This handout follows one small two-helix binder as it is changed step by step against a BioF2-like acetyltransferase domain-containing protein from Lysinibacillus; the sequence shown may be one domain of it. Structures and binding outcomes alike are computed here, and nothing has been measured in a lab.

Target sequence: MFILSIRSKRWNIAMQHIYFAEKPANIRKPMNLVCHTHSLVPSRKLAKSETVHIRLTDNERTMYAALSKNNQKMLRRAQQEAYQMLLYEKPSEENLRAFQHFYNNFAKRKKLEQLSKSHMESISLINNKGALLLSESRSNCGQTLCYRLDIVHANKAMSYYVATCHPSSMPAHLKRPIRYANRFLLWHNLLHLKQQGCLVYDMGELTDIKNIREFKLSFGGQVVDVYSGFIAQSKISALLLGVQKWRKQQLK

Starting design, 66 residues: MIELSSSSQIALMIIAMRVLKEIEKSGDDSEDSRRLRRIAEDILDYLADSIDKDIDPLYFGARRNQ

This is the structural model for those sequences.
């Protein structure tokens, strides 16, 4: 599991973020607030969701055979596009700024939350721990088509952020390469992570969005229950979470 | 917007939550109760935004990205 400890400046509370917990955590320091992301340890204090785990222990031939037949077809088409692929195992500040700009254009089109200064500070903390993989796929002419940002620690990796181009905003010759850019990038990232000794890749939460759900399932992984959310360990932290819970209930 | 200390903002959270709970229990639907509910809700919305910006950025990335 990957652990990141930070202090809330505004509320003066100690926070601990825990990714990929497999066993109950032993708290050695007093913490006001604990955040779990994709814990395998069930808890009534955490929200249950589904994710997809891709096992990286099989050989490449077996991993390819586990892909859906449609995904195998689309990967063969992607091979014909002669993509360029770049990997940044400790991205520079410039690399992260380029990612932020690309992601925020994507998020604006998709009506998703953009990456604020606070988000980038958090991403930089993960990068300083050596737990970040940034990757991009480019067209054969060098145009960036897709970015992926993964958390990688020990023998596990997780999809953290993904951003793609929109075909209607690009020249006609890029419309076909854009279609397969994310699929190509993800497949080759899985092979890279396997080579680096990762055993499992977490595809990220399965949602009700049909195309995204189908894409994640097309990689032949196992659907797994995971537990995520905040656990308050002080009265102040419990109050903060109570206000957030109230607001979420208003939104329905 | 008034710049309040963190302690004052915590007190406002407690007060606003209590106001909403008391109105819900009483079932009072007077115009004064509706106005007080609206004020308490506006306070909590503002403070919830401040909480989200401070504590959610690392958590958000894992759960909301496609």
């Amino acid at each position: 599991m990957f652990i990141l400890s930070i202090r809330s400046k505004r509320w003066n509370i100690a926070m601990q973020h825990i990714y990929f917990a497999e066993k109950p955590a032993n708290i050695r320091k007093p913490m006001n607030l604990v955040c779990h992301t994709h814990s395998l340890v069930p808890s009534r204090k955490l929200a249950k969701s589904e994710t997809v785990h891709i096992r990286l222990t099989d050989n490449e031939r077996t991993m390819y055979a586990a892909l859906s037949k449609n995904n195998q077809k689309m990967l063969r088409r992607a091979q014909q596009e002669a993509y360029q692929m770049l990997l940044y195992e400790k991205p520079s500040e410039e690399n992260l700024r380029a990612f932020q700009h690309f992601y925020n254009n994507f998020a604006k089109r998709k009506k998703l939350e953009q990456l604020s200064k606070s988000h980038m500070e958090s991403i930089s903390l993960i990068n300083n721990k050596g737990a970040l993989l940034l990757s991009e796929s480019r067209s054969n002419c060098g145009q960036t088509l897709c970015y992926r940002l993964d958390i990688v620690h020990a023998n596990k990796a997780m999809s953290y952020y993904v951003a793609t181009c929109h075909p209607s905003s690009m020249p006609a010759h890029l419309k076909r390469p854009i279609r397969y850019a994310n699929r190509f990038l993800l497949w080759h990232n899985l092979l890279h992570l396997k080579q680096q000794g990762c055993l499992v890749y977490d595809m990220g939460e399965l949602t009700d969005i049909k195309n995204i759900r189908e894409f994640k399932l097309s990689f032949g992984g196992q659907v797994v229950d995971v537990y995520s959310g905040f656990i308050a360990q002080s009265k102040i932290s419990a109050l903060l979470l109570g206000v957030q819970k109230w607001r979420k209930q208003q939104l329905k | 917007m008034i710049e309040l200390s963190s302690s004052s903002q915590i007190a406002l959270m407690i007060i606003a939550m209590r106001v909403l709970k008391e109105i819900e229990k009483s079932g009072d639907d007077s115009e004064d109760s509706r106005r007080l509910r609206r004020i308490a809700e506006d306070i909590l919305d503002y403070l919830a935004d401040s909480i989200d910006k401070d504590i959610d950025p690392l958590y958000f990335g894992a759960r909301r990205n496609q």

In the modelled complex, both binder helices lie against the target. Helix 1 points Q9, I10 and M13 at target W11 and the greasy stretch around L239, L240 and V243. Helix 2 runs from E41 near target W246, past I51 and D54 beside W11, to L58, which sits among target L4, H17, S122 and I126. The tail residue N65 reaches target Y160 to V162.

Each design below starts from the current lead. It replaces the lead only if it is predicted to bind better. Try to guess each answer before reading it.

The first design carries A48P, D54S and Y59F, all on helix 2. A48 rests on target R247. D54 hydrogen-bonds S8 and touches W11. Y59 sits among C35, S228, G229 and F230, with a hydrogen bond to the backbone of G229. In terms of predicted binding, is this variant an improvement or a regression over the current lead?

Prediction: a regression, and a large one. The model no longer places the binder with confidence, so there are no new contacts to read. Proline fits poorly inside a helix, which may be part of the trouble, but the three changes are not separated.

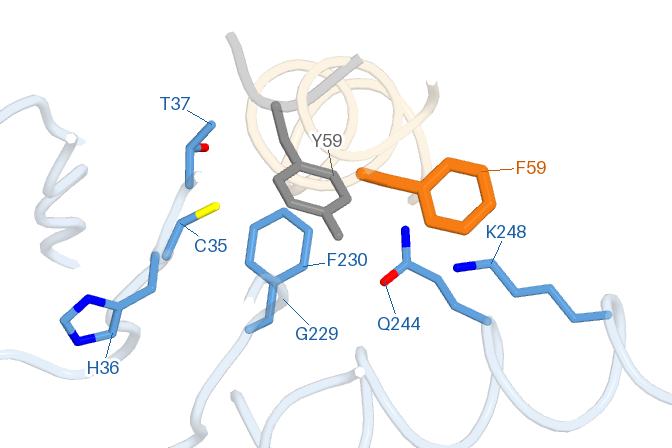
Y59F near target C35, G229 and F230, with the old side chain gray, the new one orange and the target blue, the variant being laid onto the earlier pose. The close-ups each come from a single predicted structure, whose polar contacts are dashed; a bond that most other predictions lack is treated as absent in the text.

Next come D52Y and D54L. On helix 2, D52 hydrogen-bonds target Q244 and forms a salt bridge with R247, while D54 hydrogen-bonds S8 and touches W11. Relative to the current lead, would this pair be expected to raise or lower binding?

Prediction: lower it, most likely by a lot. Y52 still lies on R247 but has no salt bridge, and L54 now rests on S8 and M15. S50 gains a hydrogen bond to R10 and D56 a salt bridge with K248, yet these don't make up the difference. Losing two negative charges beside a basic surface is a likely reason.

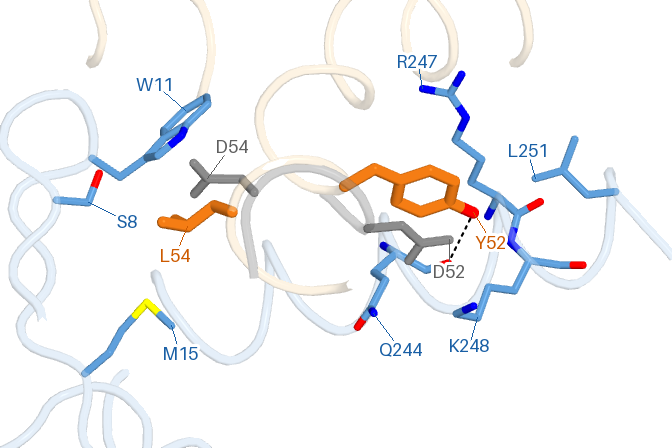
D52Y and D54L beside target S8, W11, Q244 and R247.

This design has A48G and G61A, both on helix 2. A48 rests on target R247, and G61 only grazes Y160 and Y161. What happens to predicted affinity when the two changes go in together?

Prediction: affinity falls. G48 makes only slight contact with V243 and R247, while A61 settles against Y160 and Y161. M17, S50 and D56 also pick up contacts, so the contact list alone doesn't explain the drop. Glycine tends to loosen a helix, which may matter at position 48.

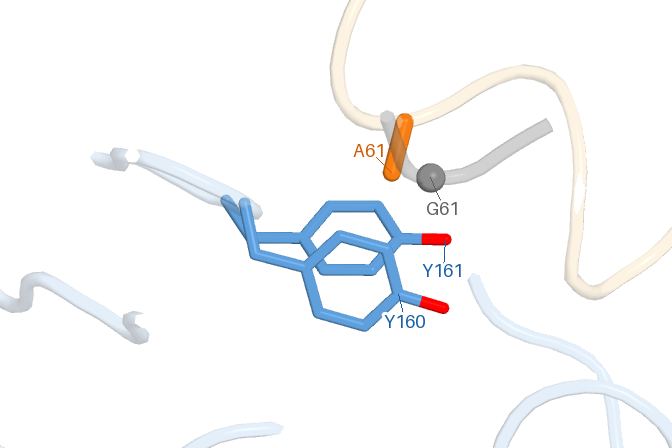
G61A beside target Y160 and Y161.

Now L44V and I51T, again on helix 2. L44 sits on target V243 and W246; I51 is buried against W11, L240, V243 and Q244. Pick the right word for this variant's predicted binding: stronger or weaker?

Prediction: weaker, by a wide margin. No dependable placement comes out of the model. Both changes trim greasy surface, and threonine adds polarity where the target is mostly greasy, so a poorer core is a fair inference.

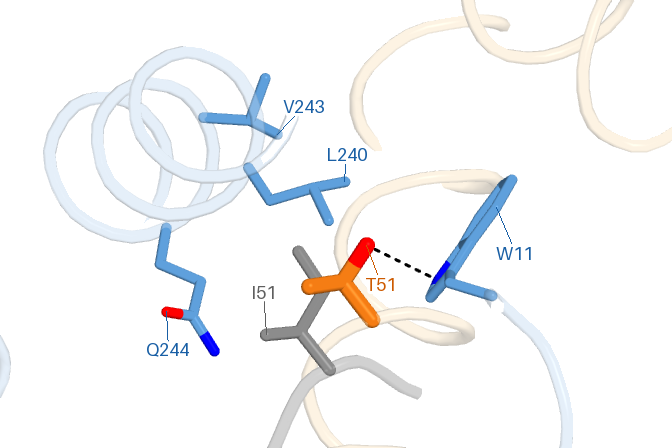
I51T facing target W11, L240, V243 and Q244.

The next design pairs M13Y on helix 1 with D49Q on helix 2. M13 lies against target W11, L239, L240 and V243, and D49 forms a salt bridge with R247. Is it predicted to be an improvement or a regression over the current lead?

Prediction: a large regression, again without a pose to trust. Tyrosine is bulkier than methionine, and glutamine cannot keep the salt bridge because it has no charge. Either could be responsible.

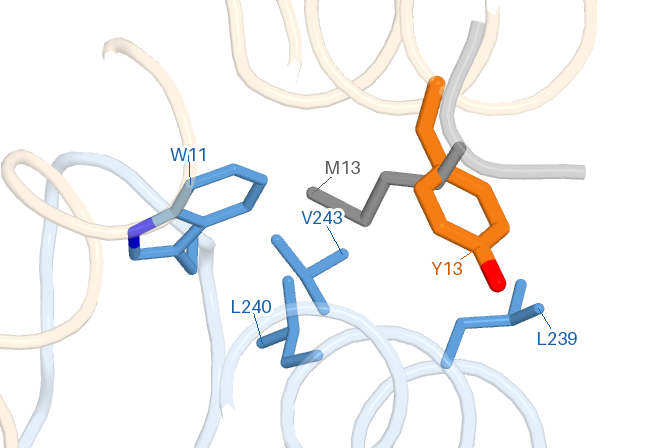
M13Y among target W11, L239, L240 and V243.

Three helix 2 changes follow: D45L, I55M and F60I. D45 barely reaches target W246 and R247, I55 fills a space by M15, L33 and F230, and F60 lies on E113. Would they be expected to raise or lower binding?

Prediction: neither; binding likely stays about where it is. L45 covers W246, M55 touches L33, F230 and L240, and I60 moves to T37, M158 and Y160. D56 loses its hydrogen bond to Q244, while S50, P57 and R63 gain hydrogen bonds. Greasy residues replace greasy ones at 55 and 60, which may be why little changes.

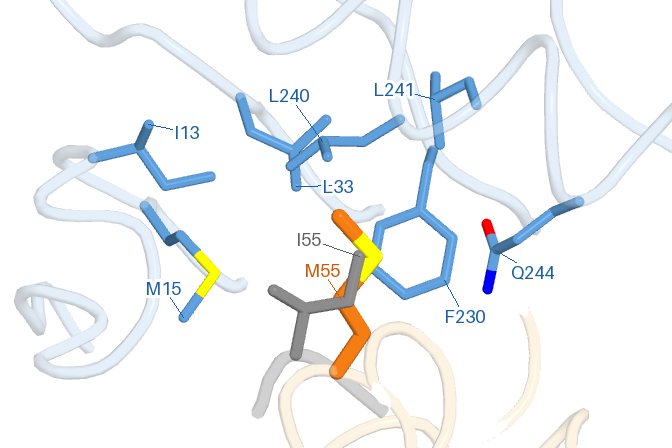
I55M near target M15, L33, F230 and L240.

Here L44V returns, this time with Y46E. L44 touches target V243 and W246; Y46 has no steady contact with the target. What happens to predicted affinity?

Prediction: affinity falls. V44 keeps W246 but loses V243, and E46 still touches nothing steadily. New hydrogen bonds from the backbone of D45 to R247 and from S50 to R10 don't rescue it. Valine's smaller side chain is a plausible cause.

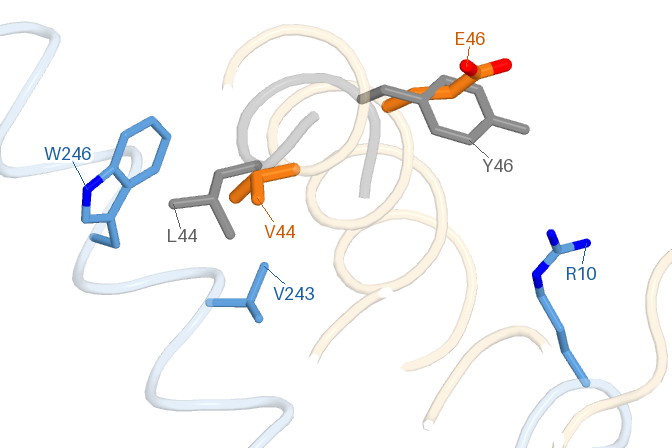
L44V and Y46E, with target R10, V243 and W246.

This design combines M17L on helix 1 with D54S and L58R on helix 2. M17 grazes target G242 and W246. D54 hydrogen-bonds S8 and touches W11. L58 nestles among L4, H17, S122 and I126, and its backbone hydrogen-bonds Y19 and Y160. Stronger or weaker predicted binding?

Prediction: weaker. The binder shifts on the target. R58 forms a salt bridge with E113 instead of filling the old site, S54 hydrogen-bonds W11, and L17 still makes only light contact. P57 loses S118 and H119. A charged side chain is a poor match for a largely greasy pocket, though the other changes may contribute.

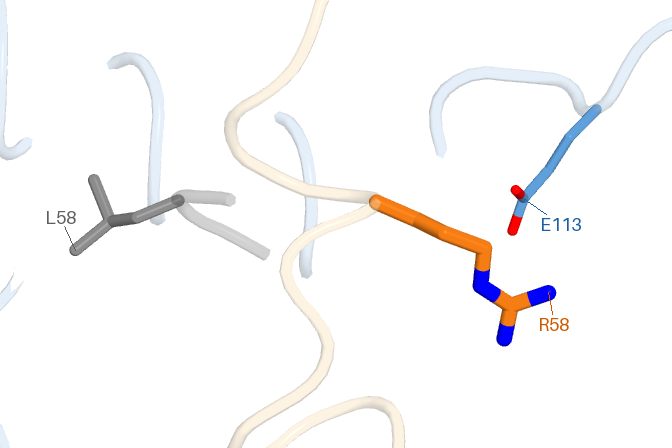
L58R near target E113, with the old binder laid onto the new pose.

Next are S6A on helix 1, D45N on helix 2 and N65K in the tail loop. S6 hydrogen-bonds the backbone of target R10, D45 barely meets W246 and R247, and N65 hydrogen-bonds the backbone of Y160 and V162 while touching Y160 and Y161. Improvement or regression over the current lead?

Prediction: neither; it performs on par. A6 only brushes R10 and W11, N45 rests on W246, and K65 swings to I209. The backbone of A48 now hydrogen-bonds R247, and S50 hydrogen-bonds R10. These gains may offset the lost hydrogen bonds.

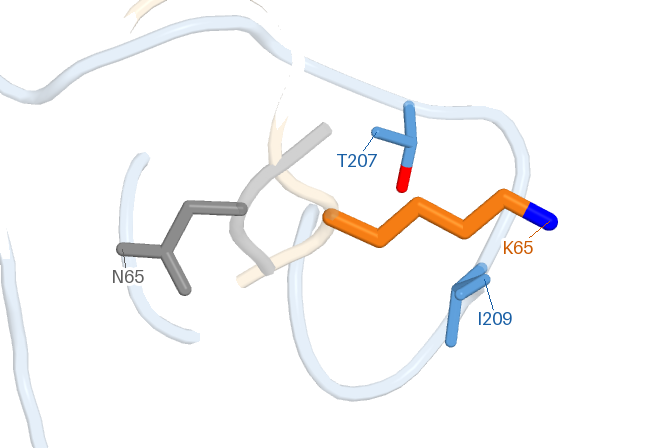
N65K near target T207 and I209, with the old binder laid onto the new pose.

Now I51K, D54S and F60Y, all on helix 2. I51 is packed against target W11, L240, V243 and Q244; D54 hydrogen-bonds S8 and touches W11; F60 lies on E113. Would this set raise or lower predicted binding?

Prediction: lower it, most likely by a lot, with no reliable pose. Burying lysine's charge against greasy residues is costly, which makes I51K a reasonable suspect, though not a proven one.

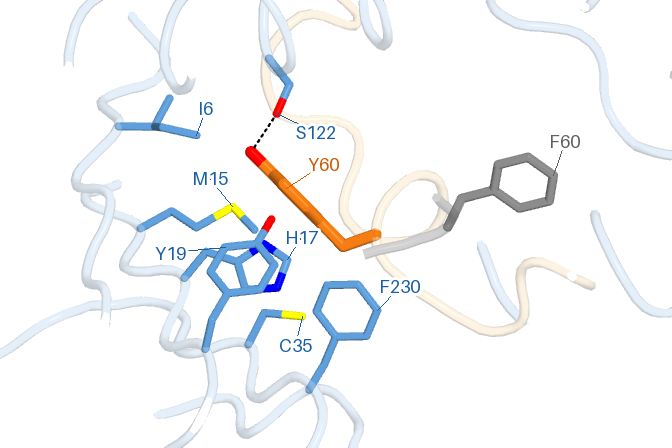
F60Y, with target H17, Y19, S122 and F230 among the residues drawn.

This design holds M17R, D54L and L58Q. M17 grazes target G242 and W246, D54 hydrogen-bonds S8 and touches W11, and L58 fills the site lined by L4, H17, S122 and I126. What happens to predicted affinity?

Prediction: affinity falls sharply. The pose shifts. Q58 keeps only a backbone hydrogen bond, now to Y161; L54 touches S8 and W11, and R17 touches L239 and G242. I51 loses W11, while S6 gains it. Polar glutamine is a weak replacement for leucine in a greasy site, but the changes can't be told apart.

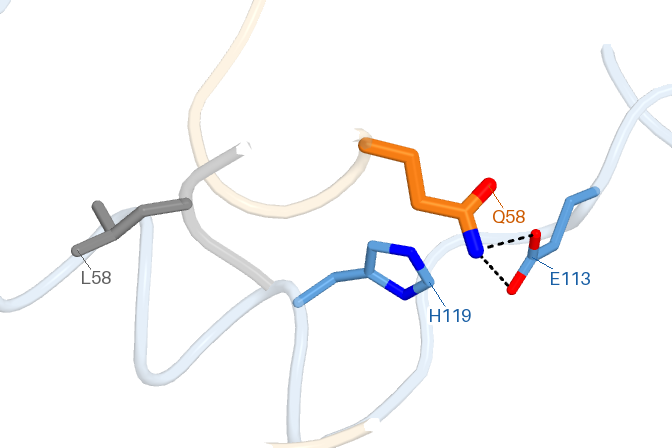
L58Q near target E113 and H119, with the old binder laid onto the new pose.

Two changes come next: E41I on helix 2 and N65Y in the tail. E41 lies on target W246, and N65 hydrogen-bonds the backbone of Y160 and V162. Stronger or weaker predicted binding?

Prediction: neither; about equal. I41 stays on W246, and Y65 turns to L112 and I209. S6 loses its hydrogen bond to the backbone of R10 while S50 gains one to R10. New greasy contact at the tail may balance the lost hydrogen bonds.

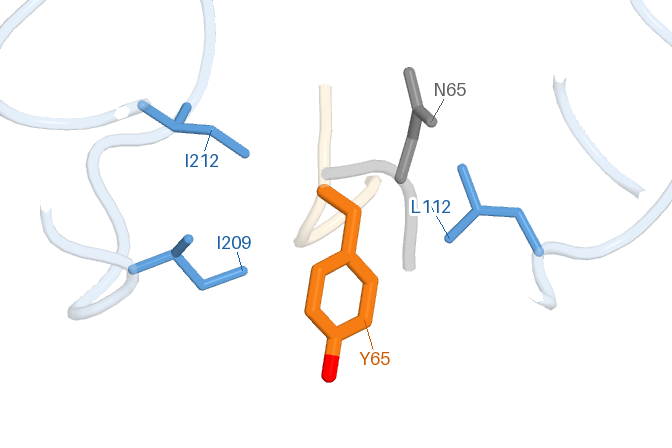
N65Y near target L112, I209 and I212, with the old binder laid onto the new pose.

The next design has L20Q on helix 1, with Y46S and I51N on helix 2. L20 covers target W246, Y46 has no steady contact, and I51 sits against W11, L240, V243 and Q244. Is it an improvement or a regression in predicted binding?

Prediction: a large regression, with no settled pose. Two greasy contact residues become polar together, a likely cause, though their shares are unknown.

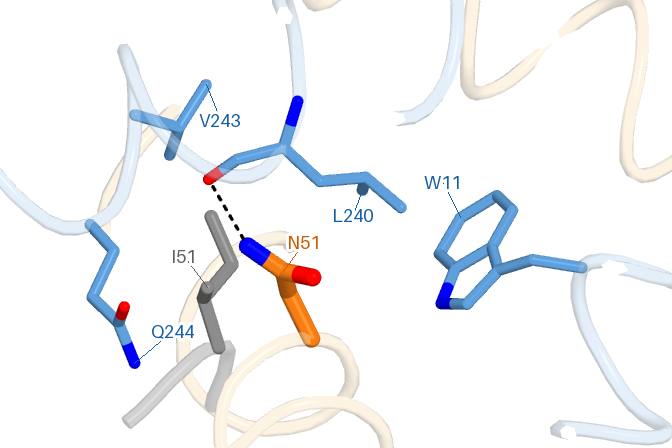
I51N facing target W11, L240, V243 and Q244.

Here are D45E and D54Q on helix 2. D45 barely touches target W246 and R247; D54 hydrogen-bonds S8 and touches W11. Would the pair raise or lower predicted binding?

Prediction: lower it, most likely. That may surprise: E45 gains a salt bridge with R247, and Q54 keeps both of D54's contacts. However, S6 and Q9 lose their hydrogen bonds to R10. Q54 also lacks aspartate's negative charge, which may count near K9 and R10.

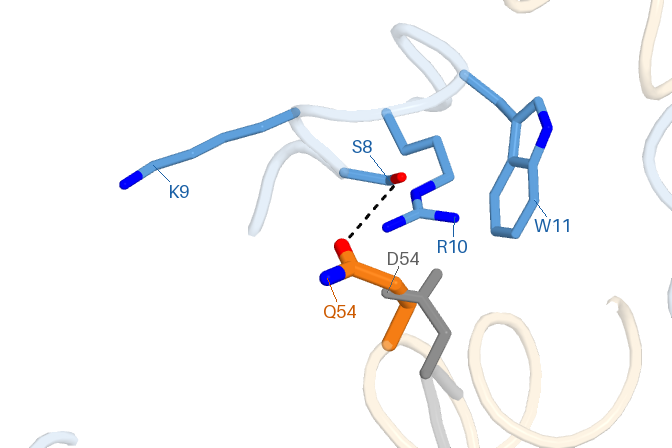
D54Q near target S8, K9, R10 and W11.

This design carries S6L on helix 1 and D45H on helix 2. S6 hydrogen-bonds the backbone of target R10, and D45 makes slight contact with W246 and R247. What happens to predicted affinity?

Prediction: affinity rises. L6 lies on W11, and H45 sits firmly against W246 and R247. L47 also reaches W11, and S50 hydrogen-bonds R10 and W11. Greasy and aromatic side chains suit the exposed tryptophans, a likely reason, though the two changes aren't separated. This design becomes the current lead, carrying L6 and H45 forward.

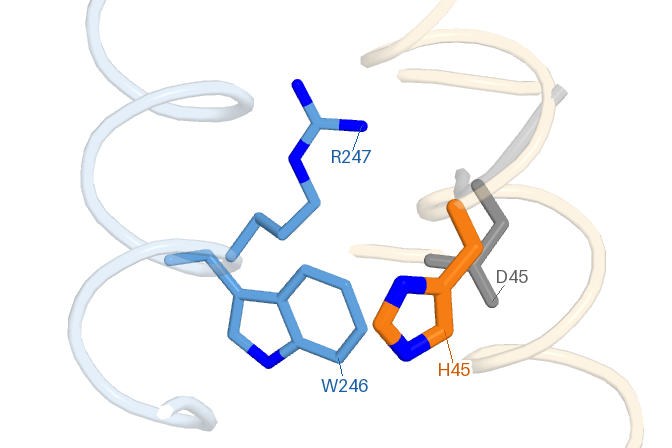
D45H beside target W246 and R247.

From the new lead come I51L, L58M and R63L, all on helix 2. I51 touches target W11, L240, V243 and Q244. L58 sits among L4, I6, H17, S122 and I126, and R63 grazes E205. Stronger or weaker predicted binding?

Prediction: weaker, by a wide margin. L51 keeps L240 and Q244 but loses W11 and V243; M58 keeps only S122; L63 moves onto T37. All three new residues are greasy, so greasiness alone seems not to be enough: side-chain shape probably matters too.

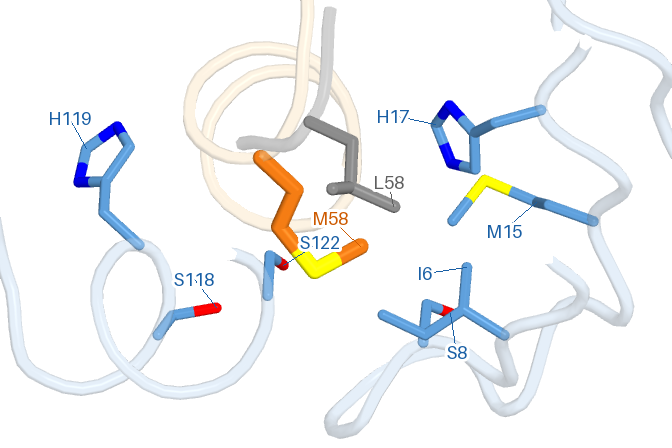
L58M near target I6, H17, H119 and S122.

Last, I2S in the leading loop, Q9M on helix 1 and L36A on helix 2. I2 and L36 have no steady contact with the target, while Q9 hydrogen-bonds R10 and touches W11. Is this an improvement or a regression over the current lead?

Prediction: an improvement. M9 lies on both R10 and W11, while S2 and A36 still touch nothing steadily. The backbone of L4 gains a hydrogen bond to R10, and S50 rests on W11, though M13 loses W11 and M17 loses W246. Methionine's greasy side chain probably suits W11 better, but the other two changes may help. This design becomes the lead.

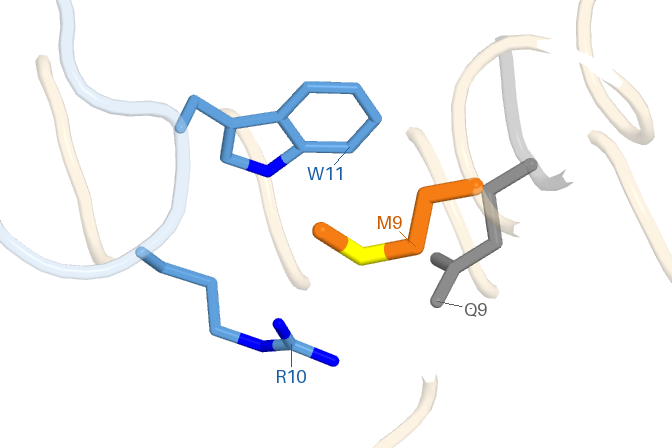
Q9M beside target R10 and W11.

It is also the best design overall, predicted to bind far better than the start, and it differs by I2S, S6L, Q9M, L36A and D45H.

Final design: MSELSLSSMIALMIIAMRVLKEIEKSGDDSEDSRRARRIAEDILHYLADSIDKDIDPLYFGARRNQ

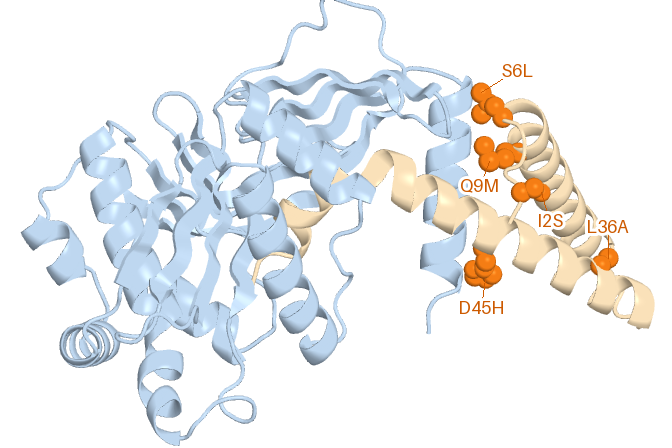
The whole final complex, with the target pale blue, the binder pale orange and the side chains that differ from the start shown as orange spheres.

What does this target want from a binder? The predictions favor a greasy face on helix 1, with L6 and M9 on target W11, M13 on L239, L240 and V243, and L20 on W246. On helix 2 they favor keeping L44, I51 and L58 as they are. Every tested replacement at those three positions, greasy ones included, came with a predicted loss, though always alongside other changes.

They also favor acids facing the target's basic and polar patch: D49 and D52 toward R247, and D54 by S8, K9, R10 and W11. Designs replacing D54 with serine, leucine or glutamine all lost predicted binding, again in company. A48 seems best left as a small helix-friendly residue, since the designs with proline or glycine there fell.

Some positions look forgiving. E41, I55 and N65 accept the changes tried with little predicted effect. Position 45 tolerates leucine or asparagine, and histidine appears in the design that gained. Avoid putting polar or charged groups in the greasy sites around I51 and L58, and don't count on one new salt bridge to pay for contacts lost elsewhere.